# Reading an antibody interface on a fungal CFEM protein

The target is a CFEM domain-containing protein from the Sordariomycetes fungi, and its sequence here may cover just one domain. The site combines a short polar stretch with a hydrophobic patch formed by a helix and a neighbouring loop.

Target sequence: MQFKTVLVALVAAVASAQDISKIPICAISCFLNNTSGTGCSSVFDFKCLCGNAPYFGRVQACATTACSAADQAKTLAWAKGTCSSVGVPLPE

Starting antibody Fv: VH: QVQLQQSGPRLVRPSQTLSLTCAISGDSVSSTSASWSWIRQSPSRGLEWLGRTYYDSEWENDYAVSVKSRITVNPDTSRNQFTLQLNSVTPEDTALYYCARNPDEGGRLGFALFYWGQGTLVTVSS VL: QSALTQPASVSGSPGQSITISCTGTSSVAKYLEFLSWYQQHPDKAPKVLLYEVSERPSGVSSRFSGSKSGNTASLTISGLQAEDQADYHCSSVNDDEDFVFGGGTKLTVL

Predicted starting complex, target first:
């Protein structure tokens, strides 16, 4: 039984996500360390993570402590762009 | 498919500027889903990332702490390439230089360098 | 001293499994989710073998697998073949957001 068609269809449906290496390192740790309880398959599964408001609440709280105001603004812009590109936009 | 082709001189005198060019095919240097890096490799230090350029609403640069004071990485949108300039070189800068791109063509997140140029051996010697 | 430490060399016979370790200092270990492995044959550029610890790019054999535990990532090569003889580098990011590489491991297939 061939399952390749299902995997290809799933990959083909994924919109291009923004590169996490383009945000400040203080925020990267926040995204990595706050995925507990989300039910998402990996720390990089933004199609899943973008639908989890408690996750982004924890990330925002983390970034408020760990990042400068300028870095917080860059991080928010990246998160909005990434969630929009995977089809699960964040609220305005 | 993305391909990277390097060019530049192989011999540079101490105190001069090392300049290398990486020509891009199969993608645009201004792609918002990519970043463009320079890496070097030597027997004594192994692989070292030097810096990158990328477009995100504006052109951005990130440089390794060890070379930050001497490095410039510039895009050239008209020729679809990017360049390395490393100022004030010494024999310690002798290395095999590579250009590279991340992420992969699928836009996967992370720090992995998926496409590499062929490498240019640069010798810094009197 | 690299912030990512690898053994200088490992060896194995065809058909065996081998594991190459990559251990990060505290400034790098917190970013091991970004850990990548590169294979480099003589006179060739490095090639991504694994990224995000265990993800394989299209075209990379399932004989290559990755894991992490604590401060250490591991590359396992099963069913060792002659063409696996190469240098292997791990890579991640540090607190300065520099991409960092391990010192490399030379794999000899006996």

All structures and binding effects here come from computation, with nothing measured. Binder residues carry H: or L: for the heavy or light chain, target residues have no prefix, and numbering is sequential along each chain. Each mutant is made from, and compared with, the best design so far, called the reference.

## The polar stretch and the loops around it

For H:R52W/H:G110Y, predicted binding is far lower. In CDR-H2, H:R52 rests against S21 and hydrogen bonds to it, backbone included, while H:G110 in CDR-H3 grazes D19, I20 and S21. The mutant cannot be placed reliably, so its contacts are unknown. Lost hydrogen bonds and crowding by the new rings are both plausible causes.

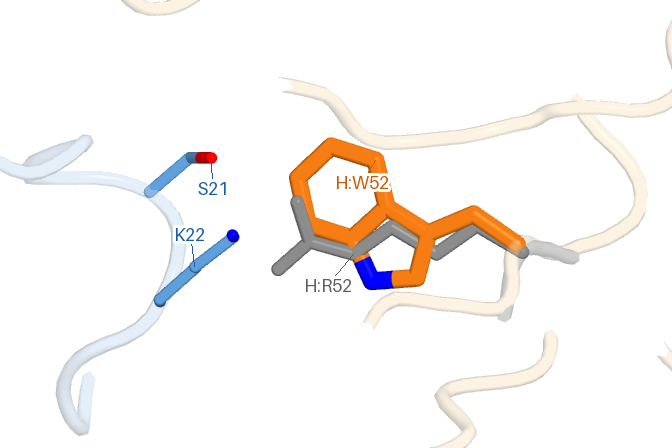
H:R52W is overlaid on the reference pose near S21 and K22, with the old side chain gray, the new one orange and target residues blue. The close-ups each come from a single predicted structure, whose polar contacts are dashed; the text goes by what most predictions agree on, which may be fewer bonds.

In this model, H:G110N/L:D95N appears to leave the binder worse at binding the target. Both original residues make only light contact, L:D95 with I25 from CDR-L3, and the mutant's position is uncertain. The contacts do not explain the loss, although glycine may permit a close approach that larger residues hinder.

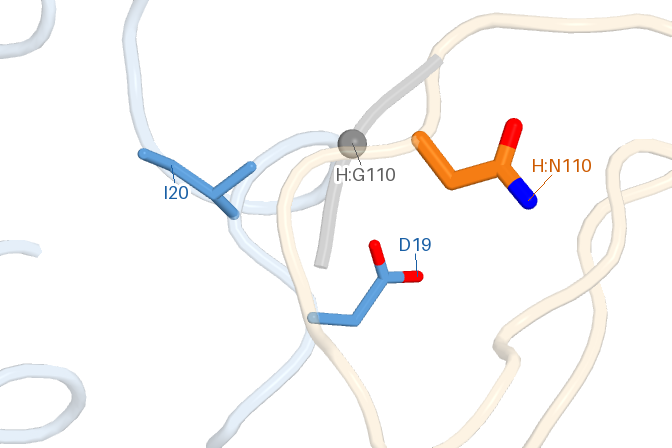
H:G110N is shown with D19 and I20.

Now, when it comes to H:G107F/L:V93F, predicted binding gets much worse. H:G107 in CDR-H3 skims S16 and A17, and L:V93 in CDR-L3 leans on I25. No dependable complex emerges, but either phenylalanine might need more room than its site offers.

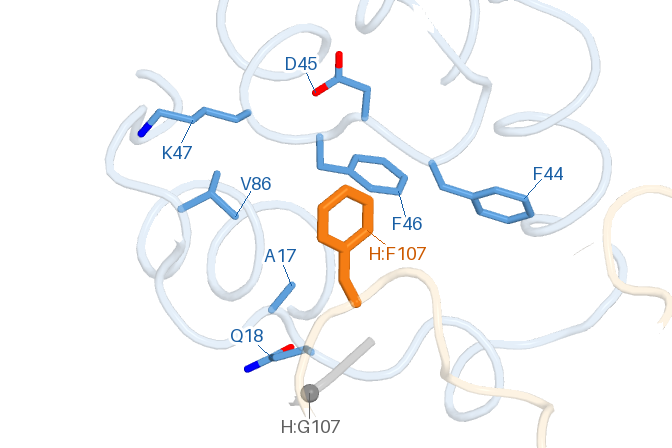
H:G107F is overlaid on the reference pose with A17, Q18, F44 to K47 and V86.

## The light chain around I25

With L:Y31N/L:V93T/L:E97V in place, the binder is predicted to fall far short of the reference. All three original side chains nestle against I25, L:Y31 from CDR-L1 and the others from CDR-L3, and L:E97 also hydrogen bonds to its backbone. The new contacts are unresolved. Polar replacements for a ring and a valine may make a poorer seat for isoleucine.

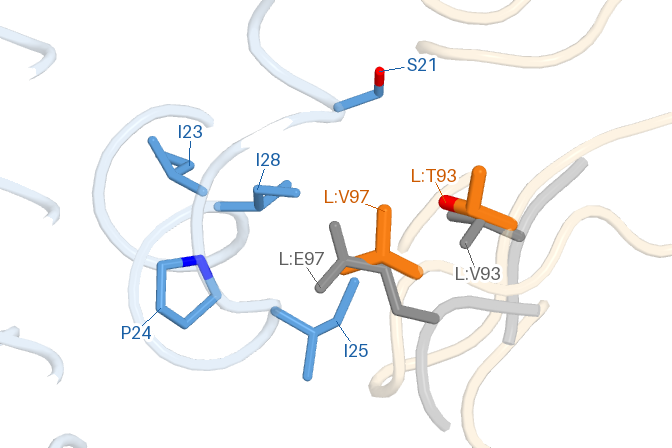
L:E97V and L:V93T are overlaid on the reference pose around I25 and I28.

For H:L109K/L:E97F, computed binding is much lower. H:L109 in CDR-H3 lies against Q18, D19 and F46, and lysine would bring a charge there. Phenylalanine cannot reproduce a glutamate side chain's hydrogen bonding and may crowd I25. Without a trustworthy structure, neither change can be singled out.

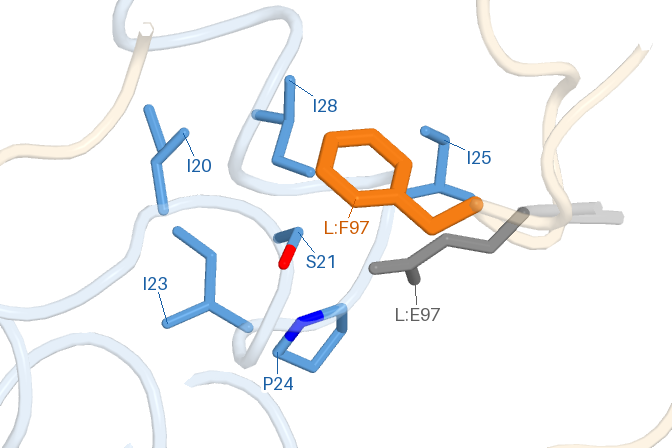
L:E97F is overlaid on the reference pose near P24, I25 and I28.

## From S21 and K22 across to the hydrophobic patch

In this model, H:T32I/H:R52T appears to leave the binder far worse at binding. H:T32 in CDR-H1 hydrogen bonds to K22 through its own backbone, which isoleucine could in principle still do. Threonine probably lacks the reach of H:R52 toward S21, though the mutant's placement is too uncertain to confirm this.

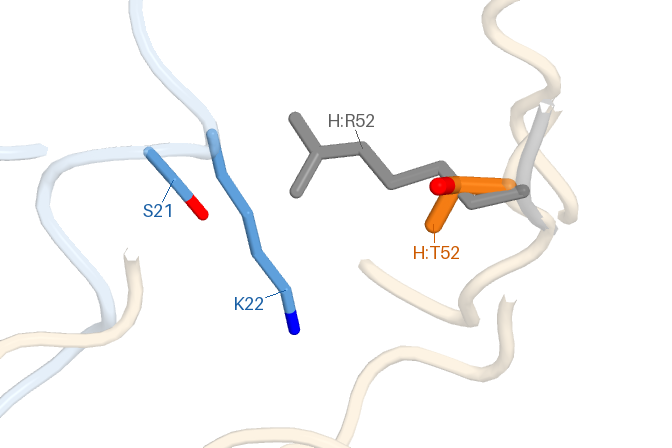
H:R52T is overlaid on the reference pose beside S21 and K22.

When it comes to H:Y54W/L:E33N, predicted binding gets far worse. H:Y54 in CDR-H2 lies along K22, and L:E33 in CDR-L1 touches L32, V43 and F44, a reminder that charged side chains also offer carbon surface. No clear arrangement is found for the mutant. The larger ring or the shorter asparagine could spoil the fit.

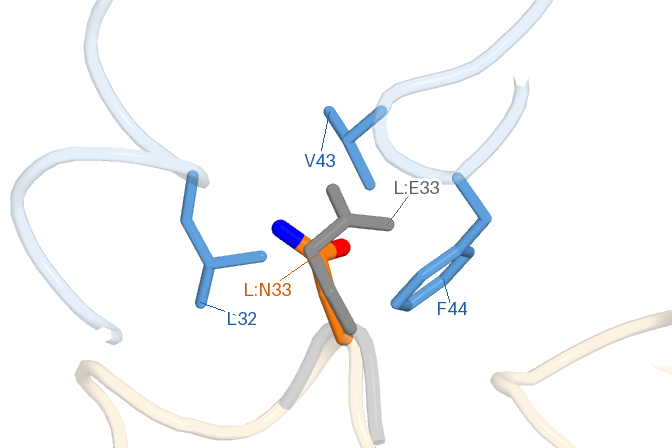
L:E33N is overlaid on the reference pose with L32, V43 and F44.

With H:G107M/H:F111Y in place, the modelled binder underperforms the reference by a wide margin. Methionine adds bulk near S16 and A17, while tyrosine adds a hydroxyl to the CDR-H3 ring that meets S21 and I28. The resulting geometry is unreliable, and this pair alone cannot tell us which addition matters.

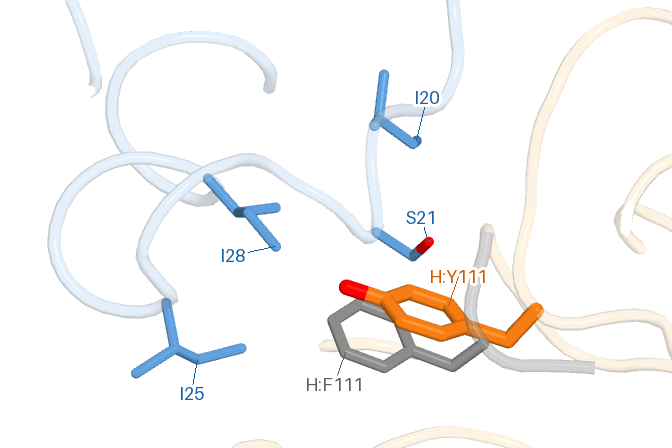
H:F111Y is shown with I20, S21, I25 and I28.

For H:R52T/H:N102R/L:E33I, expected binding is far lower. Besides disturbing the partners of S21 and the hydrophobic patch, this replaces H:N102, which hydrogen bonds to D19 from CDR-H3. Arginine complements aspartate in charge but may be too long here, a guess given that no convincing complex forms in the model.

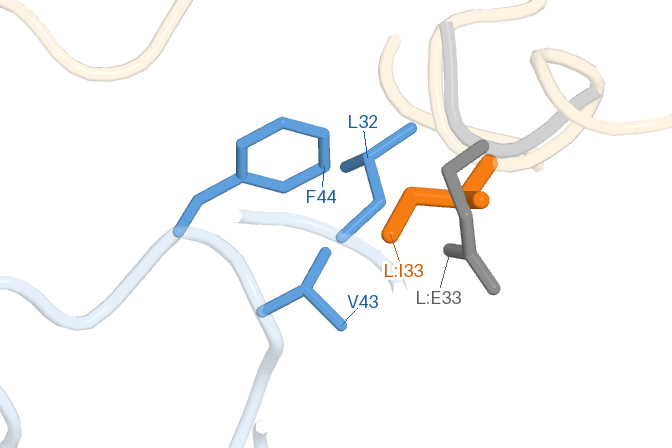
L:E33I is overlaid on the reference pose with L32, V43 and F44.

In this model, H:F111W/L:Y31N/L:E33K appears to make binding much worse. The changes enlarge the ring beside S21 and I28, remove the ring on I25 and reverse a charge beside L32, V43 and F44. Any could upset the packing, and where the new side chains settle is unknown.

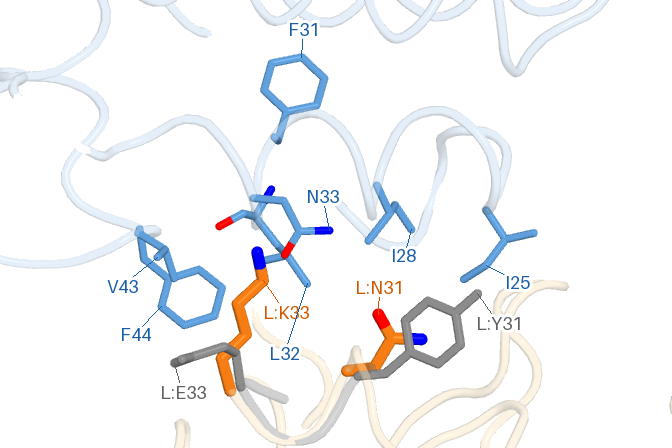
L:E33K and L:Y31N are overlaid on the reference pose near I25, L32, V43 and F44.

When it comes to H:R52G/H:P103Q/H:F111L, computed binding drops sharply. Glycine removes the side chain holding S21, glutamine replaces a rigid CDR-H3 proline that brushes D19, and leucine offers S21 and I28 less surface. The binding mode is again undetermined. Every mutant lacking H:R52 fares badly, which suggests that it matters, although it never changes alone.

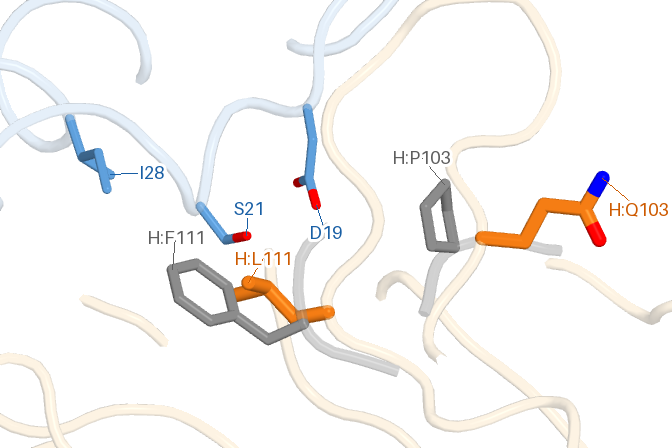
H:F111L and H:P103Q are overlaid on the reference pose with D19, S21 and I28.

## CDR-L3 and CDR-L1 along the helix

With H:R108S/L:E97G in place, the binder is predicted to outbind the reference, which is still the starting design. Neither arginine nor serine at H:108 in CDR-H3 keeps a lasting contact. Glycine at L:97 gives up the hydrogen bond and packing with I25, leaving only a faint touch. These contacts do not explain the gain, though a more adaptable loop might. Both changes carry forward.

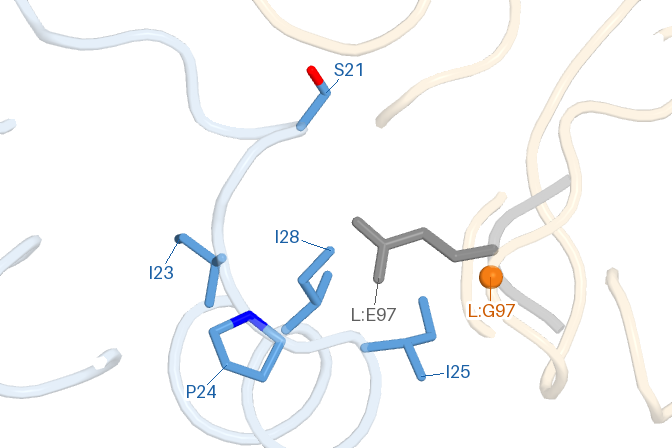
L:E97G is shown with S21, I23, P24, I25 and I28.

For L:K30S/L:F34L, predicted binding is higher. In CDR-L1, L:K30 only grazes S29 and L32, whereas L:S30 hydrogen bonds through its backbone to N33. Leucine at L:34 keeps the phenylalanine's contacts with L32 and F44 but loses I20 and I28, and L:Y31 gains packing against S29. Smaller side chains may let the loop settle along the helix while still covering the hydrophobic patch. This mutant becomes the reference.

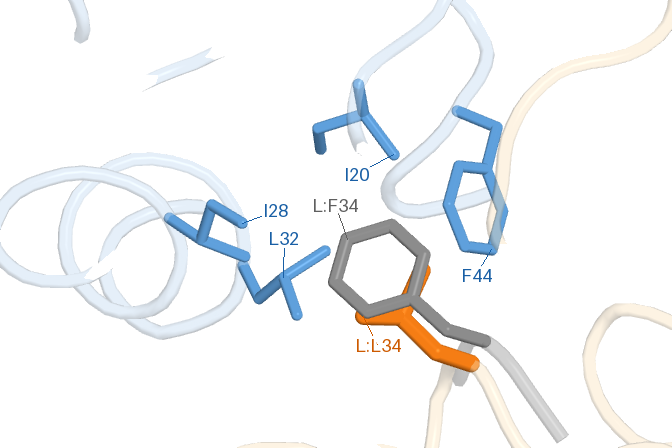
L:F34L is shown with I20, I28, L32 and F44.

## CDR-H3 and its light-chain neighbours

In this model, H:L109R/H:F111Y/L:S30K appears to leave the binder better at binding. H:L109, by now resting on F44 and F46, becomes an arginine that just reaches I20. Tyrosine at H:111 keeps S21 but no longer packs against I20 or I28. The restored L:K30 loses the N33 bond and merely brushes L32, and L:Y31 leaves S29.

Elsewhere, H:N102 regains its hydrogen bond to D19 and L:L34 picks up I20, so the benefit may be indirect. Tyrosine at H:111 is evidently tolerated here, hinting that its earlier poor showing owes more to H:G107M or to different surroundings. All three changes carry forward.

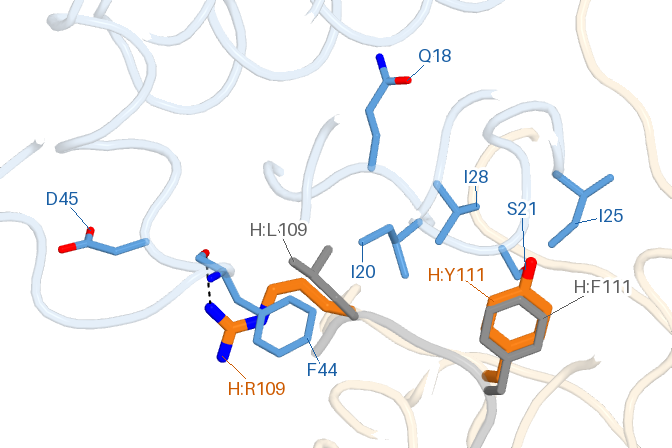
H:F111Y and H:L109R are shown with target residues including I20, S21, I28 and F44.

Now, when it comes to H:T32S/H:R109L, predicted binding stays about where it is. Serine preserves the bond to K22, as suits a contact made by the binder's backbone. Leucine at H:109 finds no stable partner, and L:L34 loses I20. The arginine's light touch on I20 thus seems dispensable. The reference is unchanged.

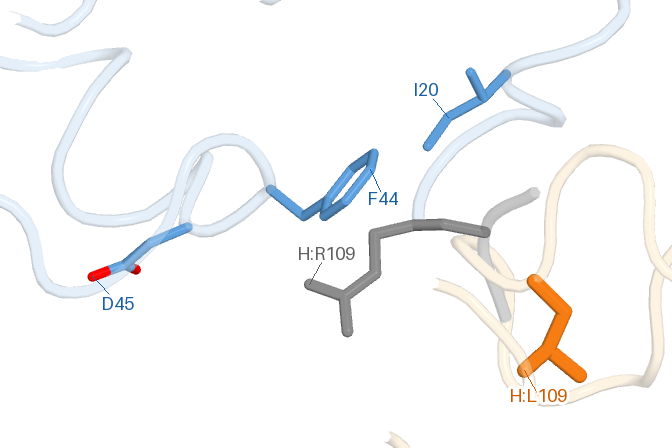
H:R109L is shown with I20, F44 and D45.

With H:P103N/H:Y111F in place, the modelled binder roughly matches the reference. Asparagine turns a glancing contact with D19 into a hydrogen bond, and phenylalanine reaches I28 as well as S21. H:R109 gains a backbone-to-backbone bond with I20, while L:K30 meets S29 and bonds through its backbone to N33. L:L34 loses I20. A richer set of contacts need not improve predicted binding, perhaps because new hydrogen bonds replace ones with water. Neither change is kept.

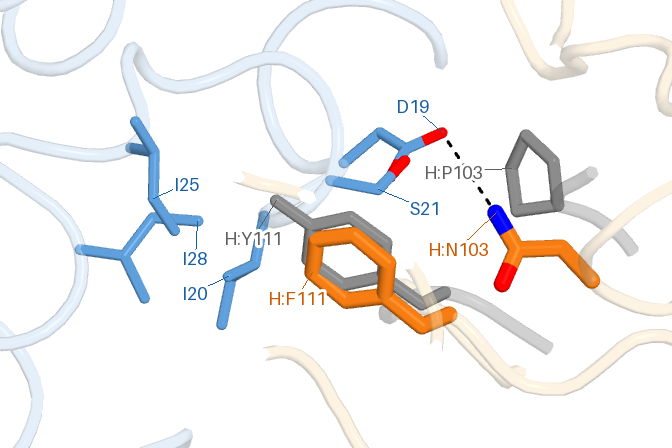
H:Y111F and H:P103N are shown with D19, I20, S21, I25 and I28.

For L:N94D/L:G97Q, computed binding is lower. Position L:94 in CDR-L3 only skims I25 before and after, while glutamine at L:97 restores packing against it. The added negative charge or the loss of glycine's flexibility may outweigh that contact. The reference stands.

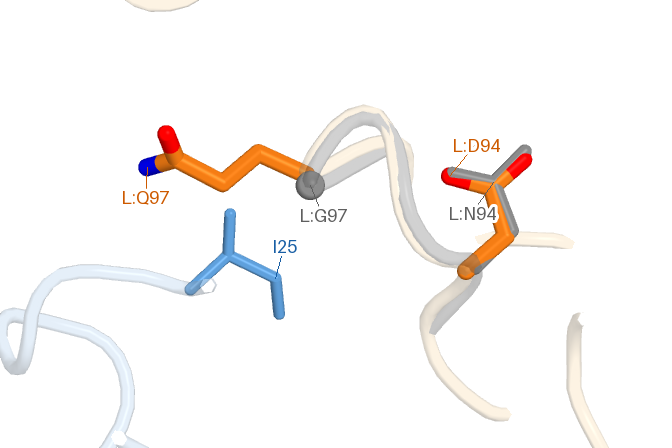
L:G97Q and L:N94D are shown beside I25.

## The whole interface

The best design carries H:R108S/H:L109R/H:F111Y/L:F34L/L:E97G. It is predicted to bind far better than the start, and its interface is modelled with confidence.

Final sequence: VH: QVQLQQSGPRLVRPSQTLSLTCAISGDSVSSTSASWSWIRQSPSRGLEWLGRTYYDSEWENDYAVSVKSRITVNPDTSRNQFTLQLNSVTPEDTALYYCARNPDEGGSRGYALFYWGQGTLVTVSS VL: QSALTQPASVSGSPGQSITISCTGTSSVAKYLELLSWYQQHPDKAPKVLLYEVSERPSGVSSRFSGSKSGNTASLTISGLQAEDQADYHCSSVNDDGDFVFGGGTKLTVL

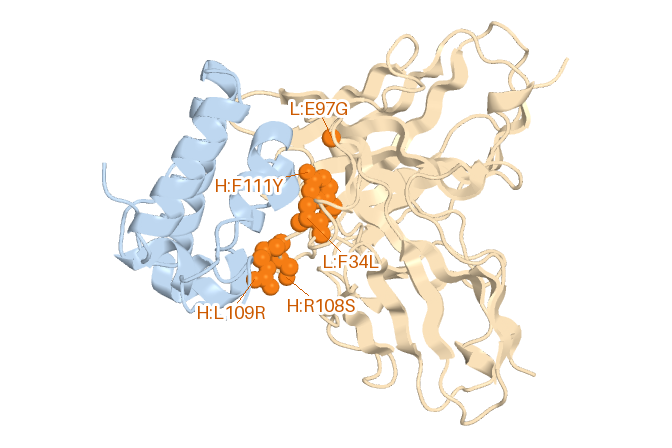
The final complex shows the target in pale blue, the binder in pale orange and side chains that differ from the start as orange spheres.

On the polar stretch, the predictions favor well-placed hydrogen bonding partners: the long H:R52 for S21, the compact H:N102 for D19 and S21, and the backbones of H:T32 and H:A34 for K22. Rings support them, with H:Y54 against K22 and tyrosine or phenylalanine at H:111 against S21. The acidic H:E60 adds a salt bridge to K74.

On the hydrophobic patch, they favor close packing without extra bulk. L:Y31 covers I25 and I28, L:V93 meets I25, and L:L34 touches I20, L32 and F44. Glutamates also supply surface, L:E33 against L32, V43 and F44, and L:E52 against F44. Glycine appears to suit L:97, while H:109 accepts arginine or leucine.

The predictions disfavor mutants that replace H:R52, L:Y31, L:E33 or L:V93, or that add side chains at H:G107 or H:G110. Because every mutant combines changes, these preferences are inferred from recurring patterns, and no single change has been isolated.